# Reworking an antibody interface against a DUF1330 protein

The starting design was an antibody Fv set against a helical face of a DUF1330 domain-containing protein from Planktomarina temperata.

Target sequence: MPKGYILSAHRSEANAAKKAAYNLLARDALKLAGGQVIVMAKPGSNLSVRENGIEQSTVIIKFQSYELALAAYESPQYQEALAALDGGADRDVRIFEGL

Starting heavy chain (HC) and light chain (LC): VH: EVQLVQSGAEVKKPGASVKVSCKASGYTITDYMMYWVRQAPGQGLEWIGEINTKIGKANFNEKFKSRATLTVDTSTSTAYLELSSLRSEDTAVYYCARGATGKYWGQGTLVTVSS VL: DIQMTQSPSSLSASVGDRVTITCKASQNIDSVLAWFQQKPGKAPKGLIYSATTLHSGVPSRFSGSGSGTDFTLTISSLQPEDFATYYCQQLDYNSITFGQGTKVEIK

Predicted structure:
């Protein structure tokens, strides 16, 4: 069965307080939706960047299907987390299906 | 009005098991994670684990992983903590709490483990 | 495993005093830190989440600050109902850890 994924790659350093409020709510929302964090990469640690990539935090969350990954993003609980983020981060967010 | 109502106090002997219930009302139990925390007399708060109330998957503090079980019965809107192989140091007040923000807590359930 | 160290373990203060309690994480927790108040025989009560955000209904004399590893709860003017034990808590994706608690007592 192909899995679903959400990739979040920051383009700049996030507002610390807004990111913390988002992270708190998003932790529960994504877990409740069946998400599993499989990548948590930070600059200066476990992240290398090439080809005009941006050296900022990168997270990948795995779901049992693409449809579940899509539903997780649209869930009321995750939307509450996004509201708490309130423009405090500039992210490249991609939702995709694996092979 | 969100409420978490826990089962009554328990007295157990060493080696026994206890099952504490936490009935949720005022919201749909599958919409939020449920957390379990305990507090021994005169001591601080200790996280036991959490349960995804939608799919029933639990995650535990390593200290409790071998002895604790978290379940949810969505038909009765009730979460359960079961702790086995009880010892005297398991004497504590056990709390359920809804969600990571810590806004809503049960009233606590005293479990006493004594000979 | 993230450890949370509170200081002091206890303090004595008078009504009207400014009280400061600190919490140090063993590693960066990205300000995902909460503060709880607990009175004897009662369940904990959330005061602050995400290091700085007050829960609704919490008096404005409570404030939180800090980021990364070092966090502070401040009570700007201590009131009689504020004598309690205070706990910090961190949440990462895999675990939740509480500080040891700080008991605030009447002088």

Numbering runs sequentially along each chain, and residues without an HC or LC label are the target's. The HC gathered around D28, K31 and L32, with HC E50 forming salt bridges to R27 and K31. The LC covered A20, A21 and L24, and its third loop hydrogen-bonded to R27 and K31.

All structures and outcomes here were computed, not measured. Each step changed the best design so far, called the parent.

## 1. HC M33K + HC E50I + HC N59G + LC S31I

HC M33 packed against D28, K31 and L32, beside the salt bridges of HC E50. HC N59 grazed K31, and LC S31 grazed A20.

The variant was predicted to bind much more weakly and was dropped. It had no reliable pose, but removing an acid and adding a lysine near two positive target residues plausibly hurt.

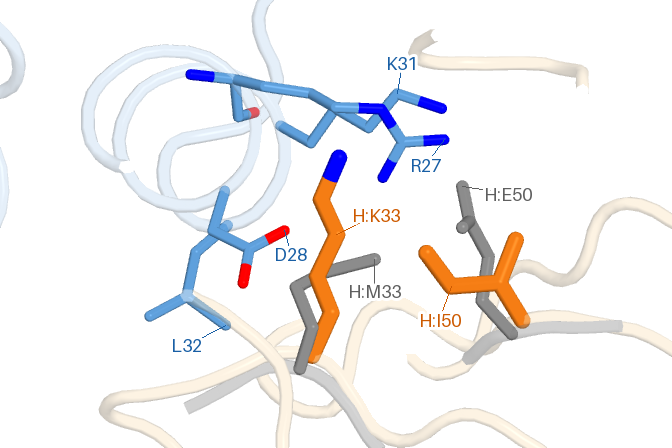
HC M33K + HC E50I overlaid on the parent's pose by R27, D28, K31 and L32, with old side chains gray, new ones orange and target residues blue. In every panel, a dashed line is a polar contact in that particular model; the description keeps to bonds found in a majority of the models.

## 2. LC S31G + LC D92S

LC S31 sat at the edge of A20, while LC D92 bonded to R27 through its own backbone.

Computed binding went up, making this the parent. Both contacts persisted, the backbone bond evidently needing no aspartate. LC S50 and LC Y93 actually lost hydrogen bonds, so the contacts did not explain the gain.

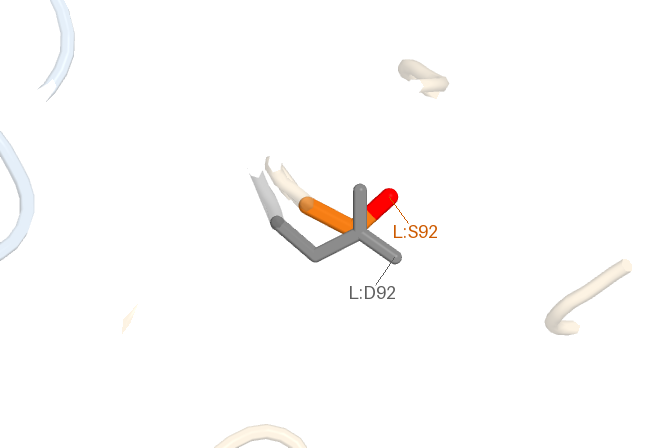
LC D92S, with no target residue near enough to draw.

## 3. HC D31M + HC E50D

The backbone of HC D31 hydrogen-bonded to Q77, and HC E50 bridged R27 and K31.

The pair came out behind in the prediction. HC M31 kept the backbone bond, but HC D50 only brushed R27. Aspartate carries glutamate's charge on a side chain one carbon shorter, probably too short for these salt bridges.

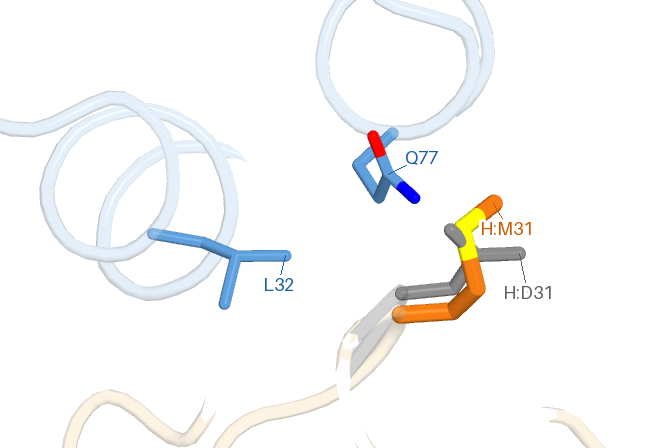
HC D31M with target L32 and Q77.

## 4. HC M33F + HC K54Q + HC T101V + LC T52S

HC M33 lay against D28, K31 and L32, and HC K54 against L32. HC T101 skimmed L24 and L25, as LC T52 did A17.

The predicted effect was strongly negative. Yet HC F33 and HC Q54 kept their partners, HC V101 packed on L24, and only LC S52 drifted out of contact. A rigid ring may fit poorly at HC 33, but the contacts revealed no clear cause.

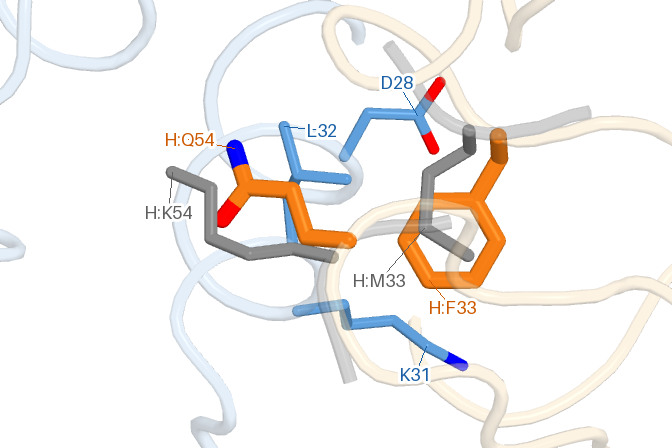
HC M33F + HC K54Q beside target D28, K31 and L32.

## 5. HC Y35T + HC E50Y + HC I55V + LC D30N

HC Y35 hydrogen-bonded to R27 and D28, HC E50 paired with R27 and K31, and LC D30 with K42. HC I55 hardly reached G34.

Computed binding fell sharply, and no dependable pose emerged. Removing two acids and the tyrosine together probably dismantled much of the polar network.

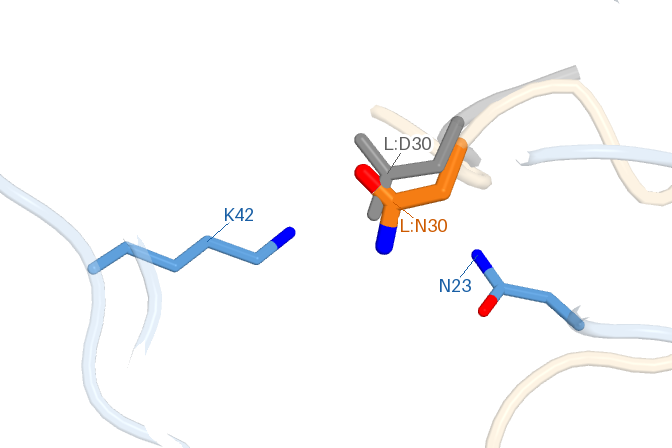
LC D30N superimposed on the parent's pose, near target N23 and K42.

## 6. HC A100Y + LC G31F

HC A100 packed on L24 and made a backbone bond to D28. LC G31 lightly touched A20.

These changes were predicted to be deleterious. HC Y100 packed on L24 and D28, and LC F31 on A17 and A20, but the backbone bond vanished, as did the bond from HC Y35 to R27. Despite new contacts around Q77, the extra bulk seemed to unsettle the center.

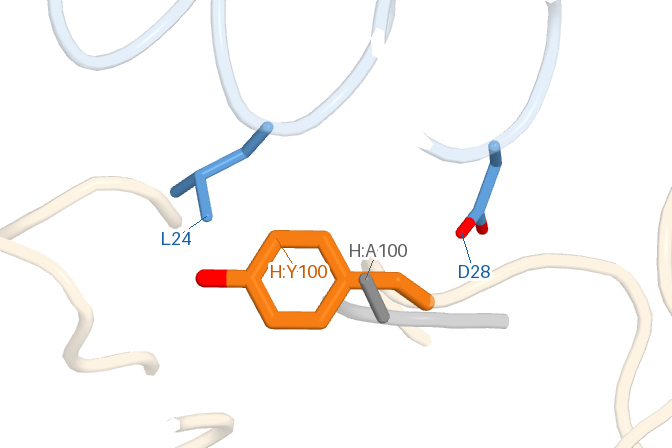
HC A100Y with target L24 and D28.

## 7. HC T101K + LC Y93W

HC T101 made glancing contact with L24 and L25. LC Y93 packed on V37 and M40, its backbone bonding to R27 and K31.

This variant was predicted to bind more tightly and became the parent. LC W93 kept both bonds and spread across R27, L30, K31, G35, Q36 and V37. HC K101 packed on L25 and formed a salt bridge with E80. The broader ring, the new charge pair or both could have helped.

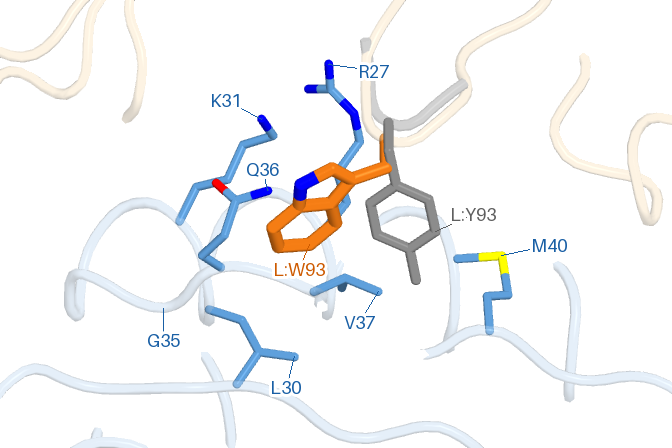
LC Y93W among target R27, L30, K31, G35, Q36, V37 and M40.

## 8. HC M33L + HC K54R + HC A100G + LC T53Y

HC M33 covered D28, K31 and L32, which HC K54 now only grazed at L32. HC A100 contacted L24 and D28, while LC T53 had no lasting partner.

The set came out ahead in the prediction and was carried forward. HC L33 kept the same neighbors, HC R54 packed on L32, and HC G100 retained the D28 backbone bond. LC Y53 lay on A17 and A21 and bonded to the A17 backbone. Small alanines leave room for a ring against a helix, an appealing explanation, though no change was isolated.

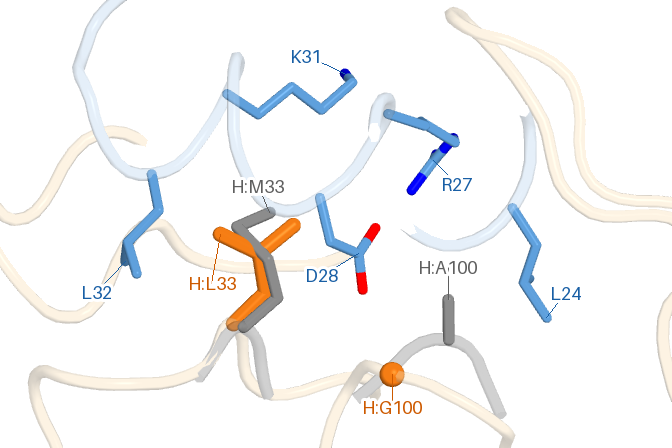
HC M33L + HC A100G near target L24, R27, D28, K31 and L32.

## 9. LC G31E + LC Y53F

LC G31 brushed A20, and LC Y53 both packed on the helix and bonded to A17.

The pair was predicted to be neutral, so the parent stayed. LC E31 remained peripheral. LC F53 lost the hydrogen bond but still covered A17 and A21, suggesting that the hydroxyl was dispensable.

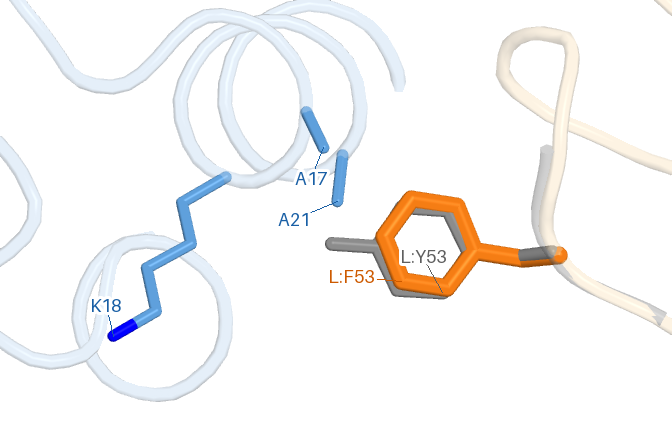
LC Y53F against target A17, K18 and A21.

## 10. LC V32W + LC Y53T

LC V32 rested on N23 and L24, and LC Y53 on A17 and A21.

Computed binding went down. LC T53 lost touch with the target, while LC W32 exchanged L24 for R27 and LC W93 lost G35. Losing the ring at LC 53, crowding at LC 32, or both may have been responsible.

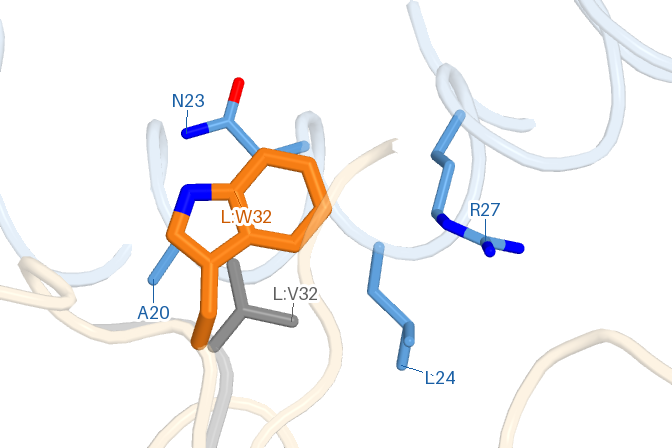
LC V32W with target A20, N23, L24 and R27.

## 11. HC T30W + LC Y49V

HC T30 just reached L32, and the framework residue LC Y49 packed on L24.

Predicted binding hardly moved, and the parent stood. HC W30 gained no real contact, and LC W93 lost its R27 bond. LC V49 still packed on L24, so a smaller hydrophobic group apparently sufficed.

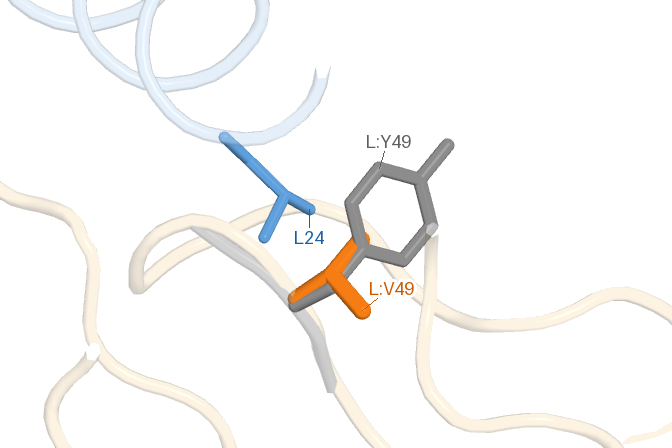
LC Y49V beside target L24.

## 12. HC G56S + HC G100S + LC L91V + LC S95G

HC G56 had no stable contact, and HC G100 bonded to D28 through its backbone. LC L91 packed on L24, and LC S95 skimmed R27.

The variant came out level in the prediction and was not kept. HC S100 added a side-chain bond to D28, and LC V91 packed on L24 and R27. These gains were perhaps offset as HC K101 left L25 and LC W93 lost its R27 bond.

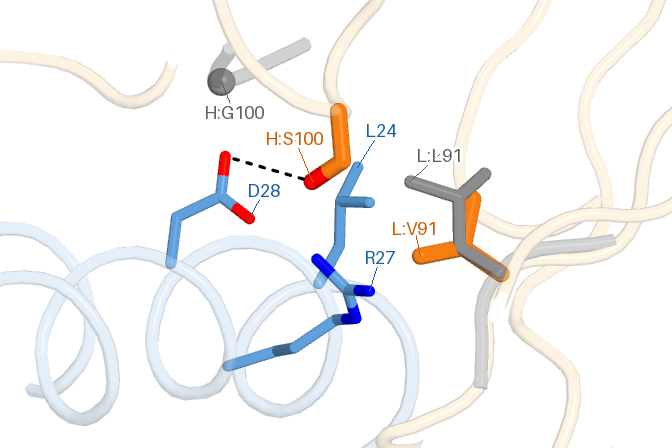
HC G100S + LC L91V by target L24, R27 and D28, with the parent overlaid on the new pose.

## 13. HC L33I + LC L91Y

HC L33 touched D28, K31 and L32, while LC L91 touched L24.

The predicted effect was negligible, leaving the parent in place. HC I33 lost K31. LC Y91 packed on L24, R27 and D28 and bonded to D28, but HC Y35 lost both its hydrogen bonds. One tyrosine seemingly took over from another.

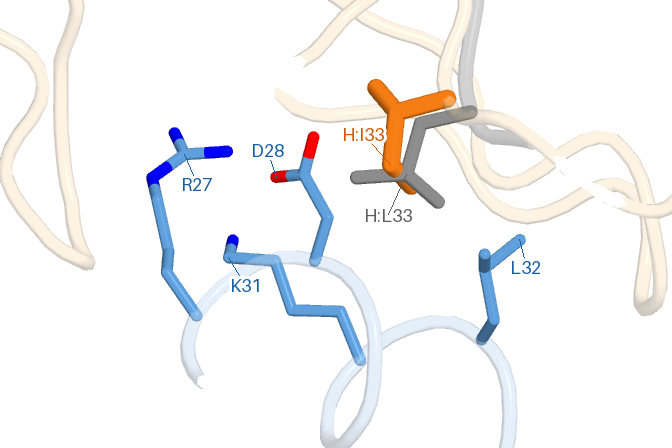
HC L33I near target R27, D28, K31 and L32.

## 14. HC N52K + HC N59D

HC N52 bonded to the backbone of K31 and L32 and packed on L32. HC N59 grazed K31.

Computed binding stayed about the same, and neither change was adopted. HC D59 formed a salt bridge with K31, possibly balancing two losses: HC K52 merely packed on K31, and HC Y35 released R27.

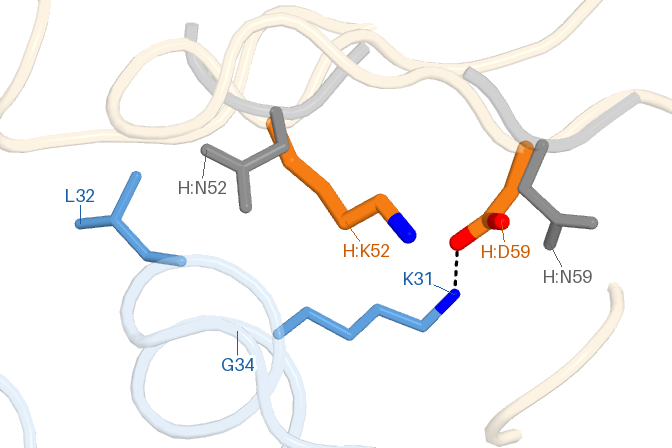
HC N52K + HC N59D with target K31, L32 and G34.

## 15. HC N59D + LC I96L

HC N59 and LC I96 made faint contact with K31 and R27, respectively.

This pair was also predicted to be neutral and was set aside. LC L96 made no steady contact, and HC D59 again bridged to K31. With HC N52 intact, this suggested the bridge itself added little, perhaps because HC E50 already paired with K31.

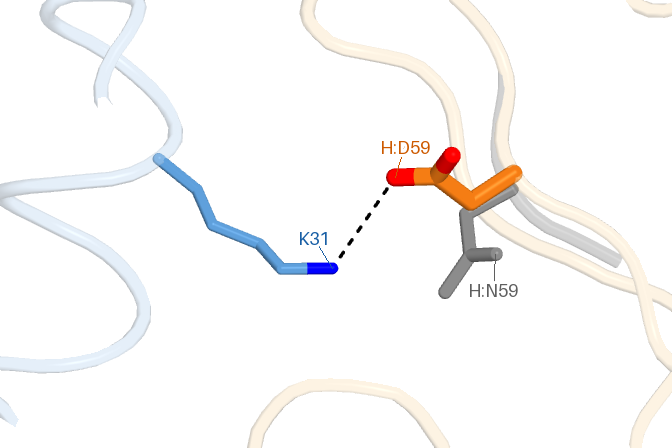
HC N59D next to target K31.

## What this target wants

The best design came from step 8 and was predicted to bind far more tightly than the start, in a confidently modelled pose. It carried HC M33L + HC K54R + HC A100G + HC T101K and LC S31G + LC T53Y + LC D92S + LC Y93W.

Final sequences: VH: EVQLVQSGAEVKKPGASVKVSCKASGYTITDYLMYWVRQAPGQGLEWIGEINTRIGKANFNEKFKSRATLTVDTSTSTAYLELSSLRSEDTAVYYCARGGKGKYWGQGTLVTVSS VL: DIQMTQSPSSLSASVGDRVTITCKASQNIDGVLAWFQQKPGKAPKGLIYSATYLHSGVPSRFSGSGSGTDFTLTISSLQPEDFATYYCQQLSWNSITFGQGTKVEIK

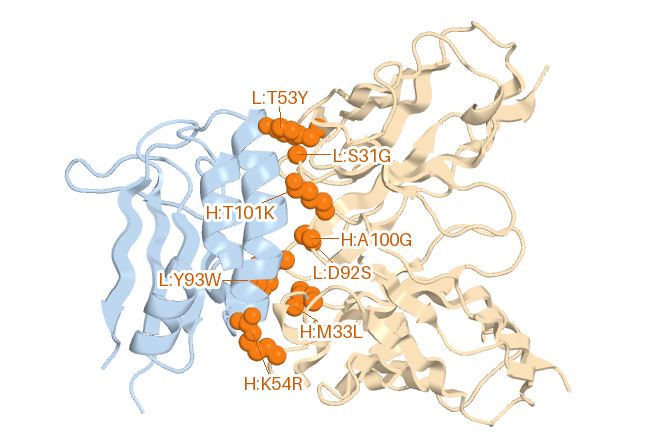
The final complex, with the target pale blue, the binder pale orange and changed side chains as orange spheres.

The predictions favored a polar center around R27, D28 and K31. Every replacement of glutamate at HC 50 fared worse, though always alongside other changes. HC Y35 and the backbones of HC 100, LC 92 and LC 93 supplied hydrogen bonds, with glycine, alanine or serine suiting HC 100.

Around that center, they favored close packing: an aliphatic residue at HC 33, tryptophan at LC 93 reaching toward V37, and an aromatic ring at LC 53 over A17 and A21. Lysine at HC 101 packed on L24 and L25, although its E80 salt bridge was absent from the final model. LC 49 and LC 91 tolerated different hydrophobic side chains against L24.

The predictions argued against shortening or neutralizing HC E50, and more tentatively against large rings at HC 33, HC 100 and LC 32. Extra polar contacts to D28 or K31, which already had partners, brought no computed gain.